The binder, a nanobody, covers a long loop of a bacterial DUF2513 domain-containing protein, together with neighboring strands and the edge of a helix.

Target sequence: MKRDMDLIRKILFKIEEEFPAGQLLLHCINIEGYDMETVADHCQLMYESGLINDYRPTRGGKGASVLFYSIGNLTNEGYDLLDKIREDTIWNNTKTTITEKGLPLVIDVIKDVSSTIISSMVEGVIKGVKP

Starting nanobody: EVQLVESGGGLVQPGGSLRLSCAASGVTSDVTAMGWFRQAPGKGREFVATHEREGTYGRTNYADSVKGRFTISRDNAGNSVYLQMNSLRAEDTAVYYCLFVLGGVDDDDEEDTYWGQGTQVTVSS

Folding the sequences together gives this model.
């Protein structure tokens, strides 16, 4: 399965929007254009990367596809990433910069590049100079 | 012991409607989520709809293939979940399974998942 960072961004938004008040887990989310198995696999990656605090899959058998899953809420790291890439302009610039420099499109690189873009925008506003 | 019994399946013409029901017995913990899944002959089980407990109405999710045609609901007082299926198509033919999720409200409360045995839905001319 190839990592889809656009999907990870959509999952971050969906968790922020839908996480139930007073509960530890959210159950199965639907992302338009993606099947449940693909979304579940990306949730596993997000858990392994520390973006969400839990991932509990239910499979139809040993080695079988995920039929149902529960996920925890965004961690502080998950919220921080979402906030950095929330705006389409920043997200698109982040992806373009990564691609143009021949860097891997992965979470750590996305964090670094998006943070740099945001810092440049803040510096330009404070000094009255656009990047 | 938690047991789930589906009902309401059957044979229906394309464009028709069916309402599936799933009743849980033996429930000793809070029901935190409910869902419907389906399995067509020779295929894997797939997601249809889920309903998260959140106040009276809860949060719902649907597979893209059933949005606008299927509606998941629950009774307010009991441990039953329903699936209203409208505008049925041949590709909706499958065994439909209900799922209940119990617990998972706090750190001490293990989440347990229970499946029904299934009810056949056949959409054919």
């Amino acid at each position: 399965m190839k990592r889809d960072m656009d999907l990870i961004r959509k999952i971050l938004f969906k968790i922020e929007e839908e996480f139930p008040a007073g509960q530890l887990l959210l159950h199965c989310i639907n992302i338009e254009g993606y099947d449940m198995e693909t979304v579940a696999d990306h949730c596993q990656l997000m858990y392994e990367s520390g973006l969400i605090n839990d991932y509990r899959p239910t499979r139809g058998g040993k080695g079988a596809s995920v039929l149902f899953y529960s996920i925890g809420n965004l961690t502080n790291e998950g919220y921080d990433l979402l906030d950095k890439i929330r705006e389409d302009t920043i997200w698109n610039n982040t992806k373009t910069t990564i691609t143009e420099k021949g860097l891997p499109l992965v979470i750590d690189v996305i964090k670094d590049v998006s943070s740099t873009i945001i810092s440049s925008m803040v510096e330009g506003v404070i000094k009255g100079v656009k990047p | 012991e938690v047991q789930l019994v589906e009902s309401g399946g059957g044979l229906v013409q394309p464009g028709g409607s069916l309402r599936l029901s799933c009743a849980a017995s033996g429930v000793t913990s809070d029901v935190t989520a409910m869902g419907w899944f389906r399995q067509a002959p020779g295929k894997g089980r797939e997601f249809v709809a889920t309903h998260e407990r959140e106040g009276t109405y809860g949060r719902t999710n649907y597979a893209d293939s059933v949005k606008g045609r299927f509606t998941i609901s629950r009774d307010n007082a009991g441990n039953s979940v329903y699936l209203q299926m409208n505008s049925l198509r041949a590709e909706d033919t499958a065994v439909y399974y209900c799922l209940f999720v119990l617990g998972g409200v706090d750190d001490d409360d293990e989440e347990d998942t229970y499946w029904g045995q299934g009810t056949q839905v056949t959409v054919s001319s």

Every structure and outcome here comes from prediction, with nothing measured. Residues are numbered sequentially along each chain, without an antibody numbering scheme.

At the start, the binder's A33 (CDR1), E52 (CDR2) and E111 (CDR3) converge on H27 in the target loop. Its F37, L99 and V101 meet target F68 on a strand, and framework residues also cover target L67 and M36. Each design is made from the incumbent, the best design so far.

## Design 1: positions 32 and 52

With T to M at position 32 and E to W at position 52, predicted affinity falls sharply. The binder's T32 only grazes target Q23 and H27, but E52 hydrogen-bonds to both the side chain and backbone of H27. Tryptophan is bulky and lacks the carboxylate, a plausible cause, although methionine may contribute and the variant has no reliable pose. The starting design remains the incumbent.

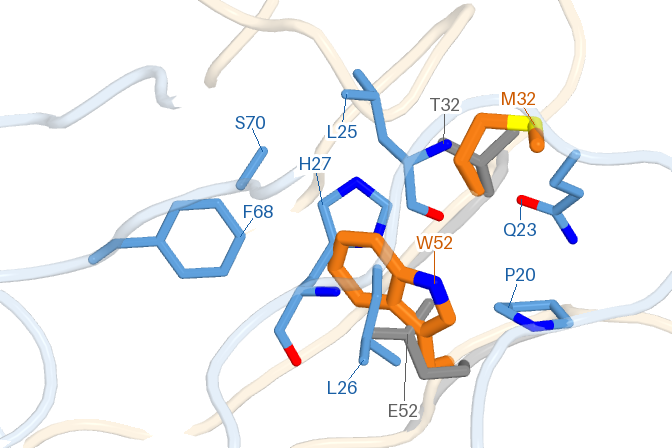
E to W at 52 and T to M at 32, laid onto the earlier pose near target Q23 and H27, with old side chains gray, new ones orange and target residues blue. Here and below, any dashes link polar atoms that lie close in one sampled model; the text follows the consensus of the predictions, so the two can differ.

## Design 2: positions 52 and 107

E to R at position 52, with D to A at position 107, is expected to weaken binding. In CDR3, D107 merely brushes target L24, so suspicion falls on position 52, where a positive hydrogen-bond donor replaces a negative acceptor beside target H27. The new contacts are too uncertain to read, and neither replacement is kept.

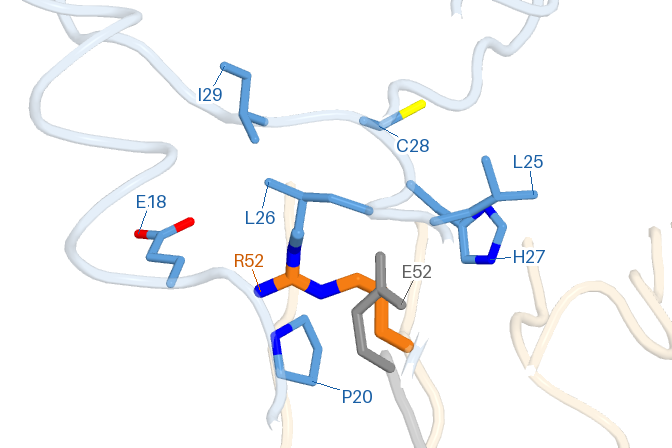
E to R at 52, near target L26, H27 and C28.

## Design 3: positions 105, 106 and 111

If we make V to T at position 105, D to L at 106 and E to S at 111, the nanobody is predicted to bind about equally well. Serine gives up E111's hydrogen bonds to target H27 and S70, and the bonds from binder E52 to the H27 side chain and binder D64 to target N30 also go. T105 stays peripheral, but L106 settles against target G22 and L24, and backbone hydrogen bonds join binder 106 to G22 and binder G104 to L24. Gains and losses may cancel. The incumbent stays.

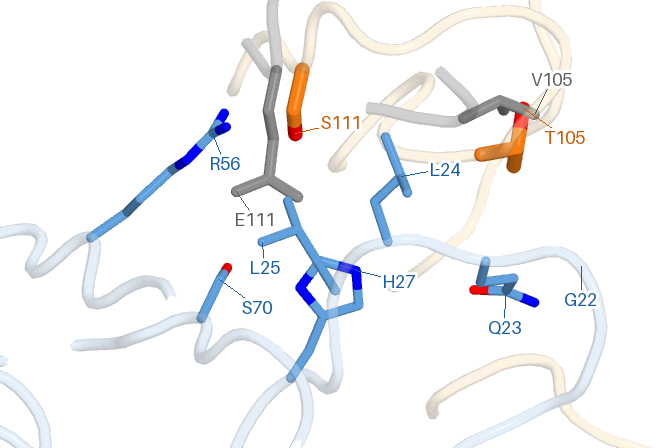
E to S at 111 and V to T at 105, with target G22, L24, H27 and S70.

## Design 4: positions 59 and 111

The variant with R to K at position 59 and E to D at position 111 performs far worse than the incumbent in prediction. Both replacements keep the charge but shorten the reach, where binder R59 lies against target E18 and binder E111 bridges target H27 and S70. Aspartate may lose that bridge without the compensation seen in design 3, but there is no dependable pose to check. Both are dropped.

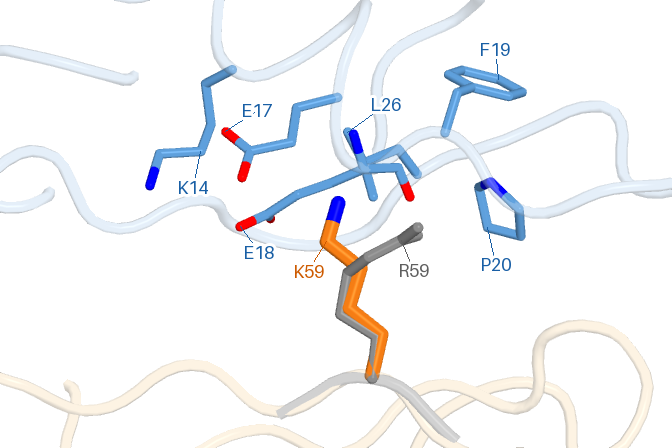
R to K at 59, laid onto the earlier pose near target E18.

## Design 5: positions 30, 59 and 109

With D to I at position 30, R to Q at 59 and D to W at 109, computed affinity rises. The binder's D109 has no stable contact, whereas W109 lies against target L24 and L25 and makes a hydrogen bond from its backbone to target R56. Covering two leucines with an aromatic ring seems the likeliest gain, though it is not isolated. Binder I30 stays off the interface, and Q59 skims target E18.

Elsewhere, binder T32 engages target Q23 and binder T50 meets target C28 and F68, while some framework contacts with target N30 and L67 lapse. This becomes the incumbent.

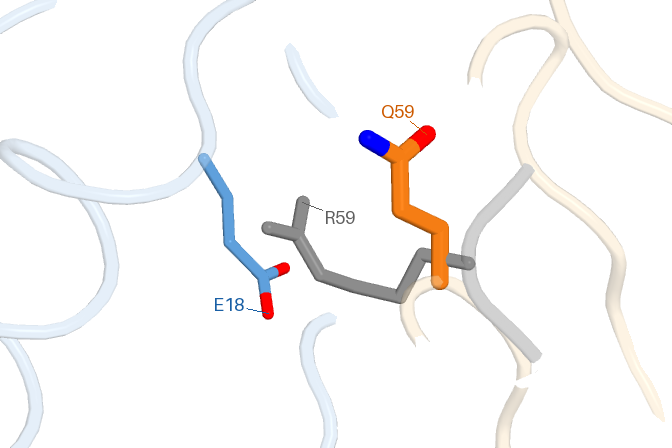
R to Q at 59 beside target E18, with the old binder laid onto the new pose.

## Design 6: positions 50, 59 and 105

T to L at position 50, Q to N at 59 and V to Y at 105 are together expected to improve binding. The broad tyrosine ring covers target G22 as well as the Q23 that valine reaches, and asparagine hydrogen-bonds to the backbone of target E18. Leucine trades threonine's contacts with target C28 and F68 for H27. Credit cannot be divided, and all three pass into the new incumbent.

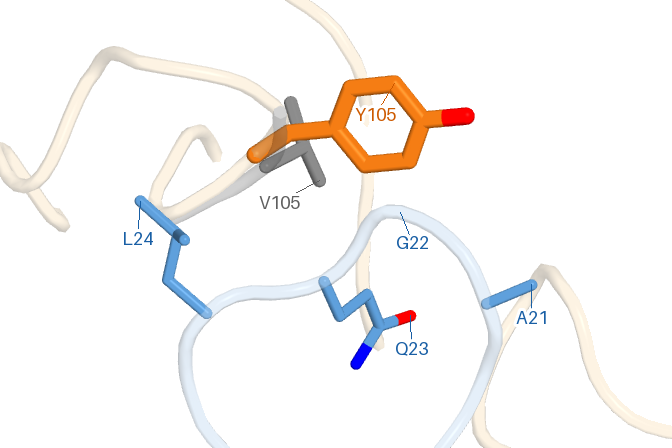
V to Y at 105, beside target G22 and Q23.

## Design 7: positions 50 and 54

If we make L to T at position 50 and E to I at position 54, the nanobody is predicted to bind better. The restored threonine returns to target C28 and F68, although a few contacts gained in design 6 disappear. Isoleucine rests on target P20, which glutamate only grazes, and a nonpolar side chain plausibly suits that proline ring. Either replacement could carry the gain, and both enter the new incumbent.

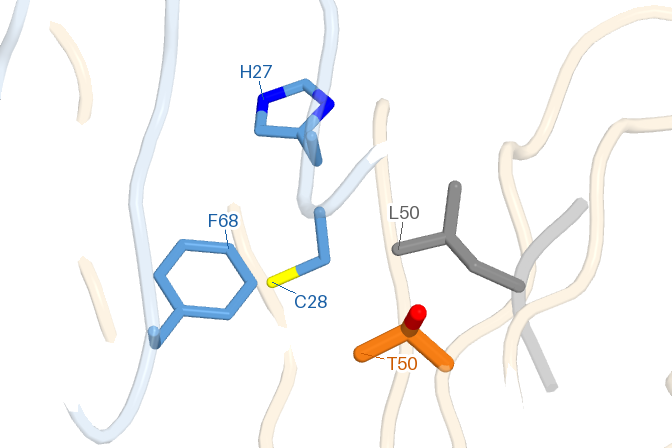
L to T at 50, among target H27, C28 and F68.

## Design 8: positions 33 and 59

The variant with A to L at position 33 and N to Q at position 59 is modelled to bind far worse than the incumbent, and is discarded. It adopts a different pose: binder residue 33 leaves target H27 for F68, and glutamine reaches target Q23, L25 and H27, whereas the incumbent's N59 no longer has a stable contact. Since design 5 tolerates Q59, the inference is that leucine is too large beside H27.

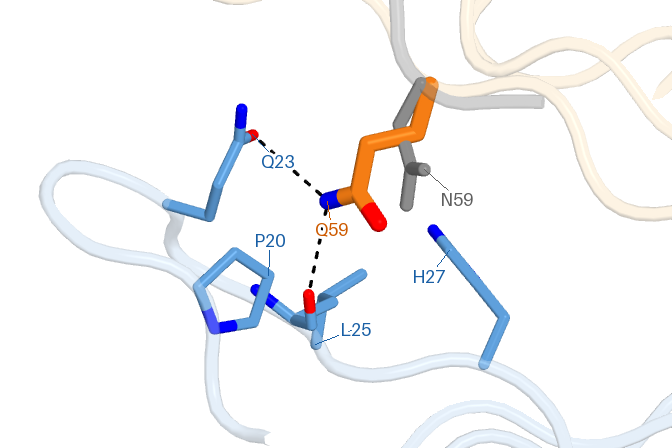
N to Q at 59 near target Q23, L25 and H27, with the old binder laid onto the new pose.

## Design 9: positions 32, 33 and 108

With T to Q at position 32, A to L at 33 and D to P at 108, predicted affinity drops steeply. Binder T32 and D108 make only glancing contacts, while A33 sits against target H27. Crowding there is again plausible, although proline could also distort CDR3. No credible pose emerges, and the incumbent stands.

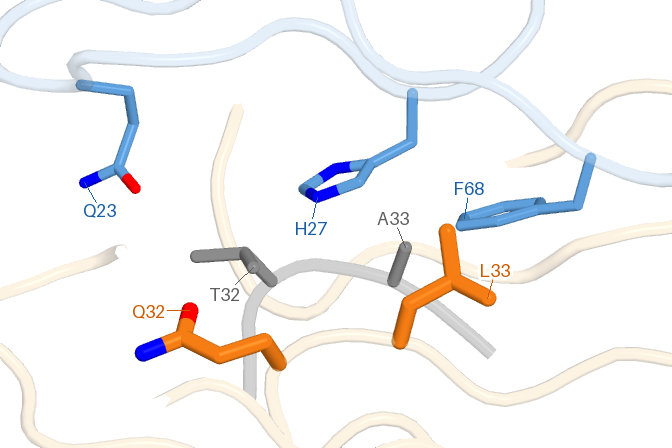
A to L at 33 and T to Q at 32, with target Q23, H27 and F68.

## Design 10: positions 32, 33 and 113

T to Q at position 32, A to L at 33 and T to N at 113 are expected to weaken binding greatly. Binder T113 has no persistent contact to lose, and the variant cannot be placed reliably. The loss recurs without proline, which points toward the shared CDR1 pair. Nothing is carried forward.

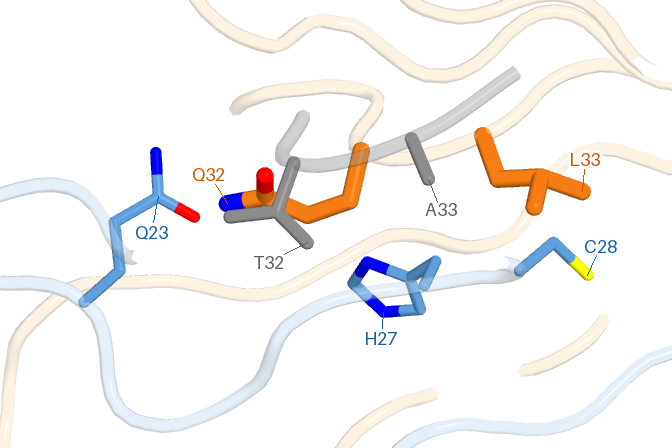
A to L at 33 and T to Q at 32, with target Q23, H27 and C28.

## Design 11: positions 50, 59 and 104

If we make T to I at position 50, N to S at 59 and G to I at 104, the nanobody is predicted to bind far worse. The pose shifts, binder 104 loses its backbone hydrogen bond with target L24, and binder N61 releases the backbone of target C28 and I29, though other framework bonds form. S59 stays unengaged. I50 moves to target H27, as leucine does in design 6, so losing the small, flexible glycine is the stronger suspect. The incumbent holds.

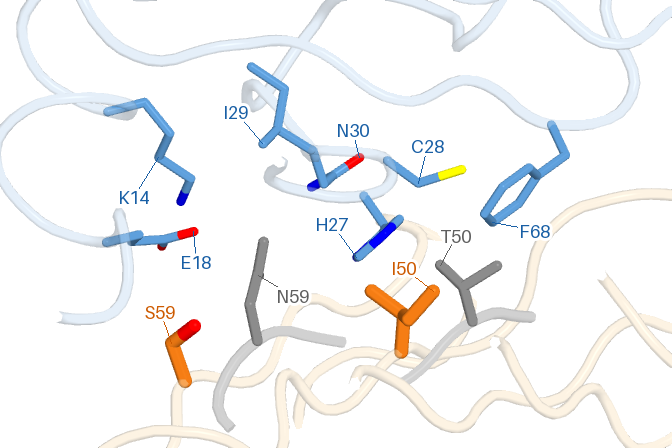
T to I at 50 and N to S at 59, near target E18, H27, C28 and F68.

## Design 12: positions 32 and 59

The variant with T to Q at position 32 and N to Q at position 59 fares far worse than the incumbent in prediction, and is set aside. The contacts do not explain this: neither original residue is firmly engaged, and the new pose is uncertain. It does caution against blaming L33 alone for designs 8 to 10.

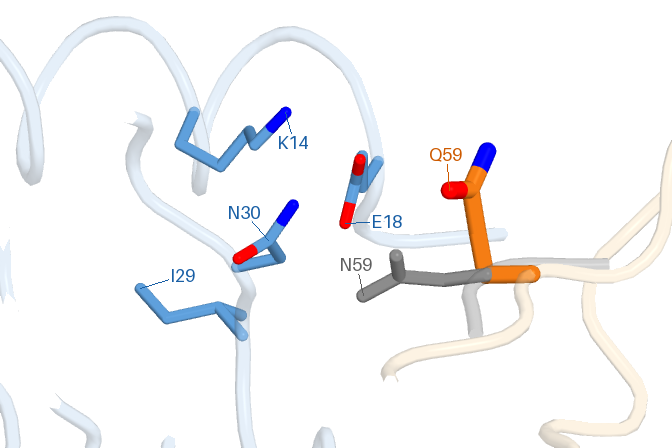
N to Q at 59, near target E18, I29 and N30.

## Design 13: positions 104, 106 and 110

With G to D at position 104, D to R at 106 and E to G at 110, computed affinity falls heavily. The incumbent's G104 and D106 pair backbone to backbone with target L24 and G22, while its E110 just reaches target R56. The replacements may disturb the CDR3 shape that permits this pairing, though no trustworthy pose confirms it. None is retained.

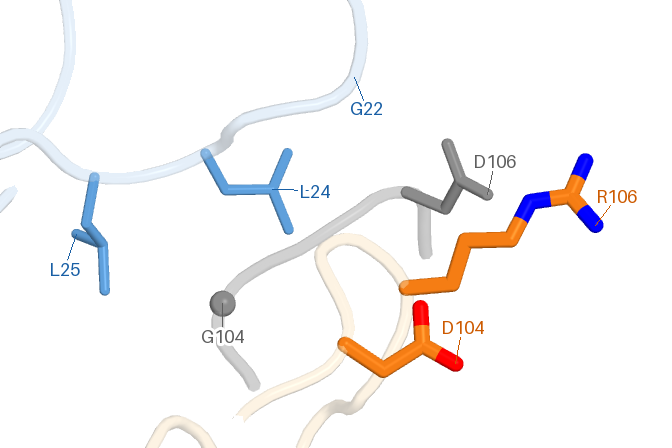
G to D at 104 and D to R at 106, laid onto the earlier pose by target G22, L24 and L25.

## Design 14: positions 52, 104 and 105

E to S at position 52, G to D at 104 and Y to E at 105 are expected to weaken binding severely. Serine still touches target H27 but lacks glutamate's hydrogen bonds to it and to target Q23. Binder residues 104 and 105 disengage, and D106 loses its bond with target G22. New contacts around target I29, N30 and F68 apparently cannot offset this looser hold on the loop. The incumbent is unchanged.

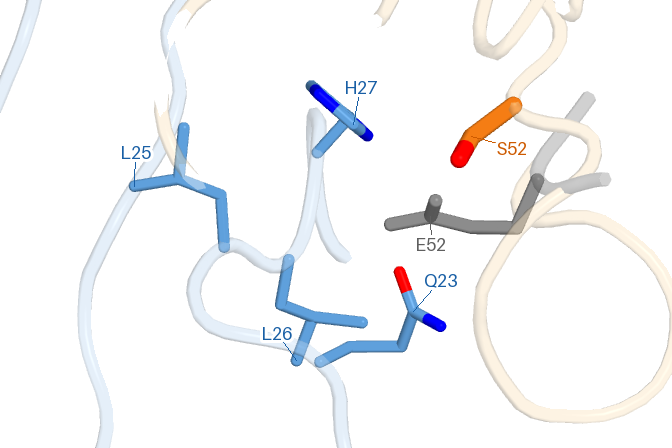
E to S at 52, with target Q23, L26 and H27.

## Design 15: positions 59, 99 and 109

If we make N to W at position 59, L to W at 99 and W to L at 109, the nanobody is predicted to bind far worse. Tryptophan at 99 may crowd target F68, where leucine already fits, and leucine at 109 offers less surface to target L24 and L25. Without a reliable pose, added bulk at the unengaged position 59 cannot be excluded either. The design is dropped.

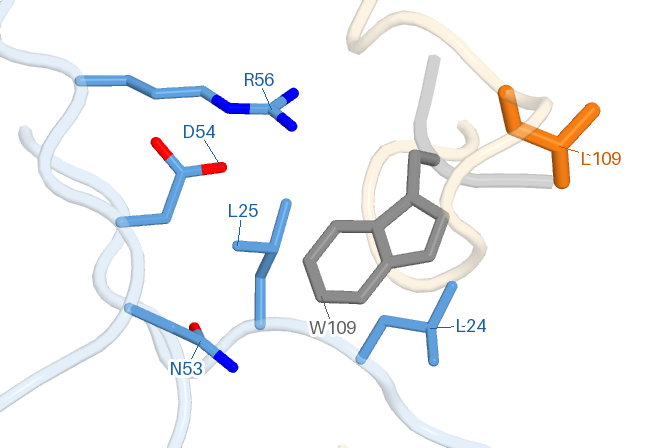
W to L at 109, laid onto the earlier pose near target L24, L25 and R56.

## What the target wants

The best overall is design 7, predicted to bind far better than the start, with moderate confidence in its interface. It carries D to I at position 30, E to I at 54, R to N at 59, V to Y at 105 and D to W at 109.

Final nanobody: EVQLVESGGGLVQPGGSLRLSCAASGVTSIVTAMGWFRQAPGKGREFVATHERIGTYGNTNYADSVKGRFTISRDNAGNSVYLQMNSLRAEDTAVYYCLFVLGGYDDDWEEDTYWGQGTQVTVSS

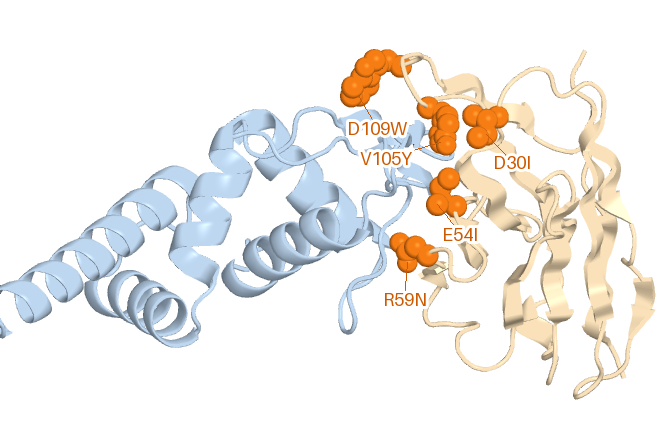
The final complex, target pale blue and binder pale orange, with side chains that differ from the start as orange spheres.

The predictions favor surrounding target H27 with a small residue at binder position 33 and hydrogen-bonding glutamates at 52 and 111. Target F68 is served by binder F37, T50, L99 and V101. Along the target loop, the favored binder offers isoleucine at 54 to P20, tyrosine at 105 to G22 and Q23, and tryptophan at 109 to L24 and L25, while its N61, G104 and D106 hold the loop's backbone.

The predictions disfavor designs that replace binder E52 or G104, or enlarge T32 or A33. Because every design combines replacements, these preferences remain inferences, but together they favor preserving the close fit around target H27 while adding nonpolar and aromatic contact farther along the loop.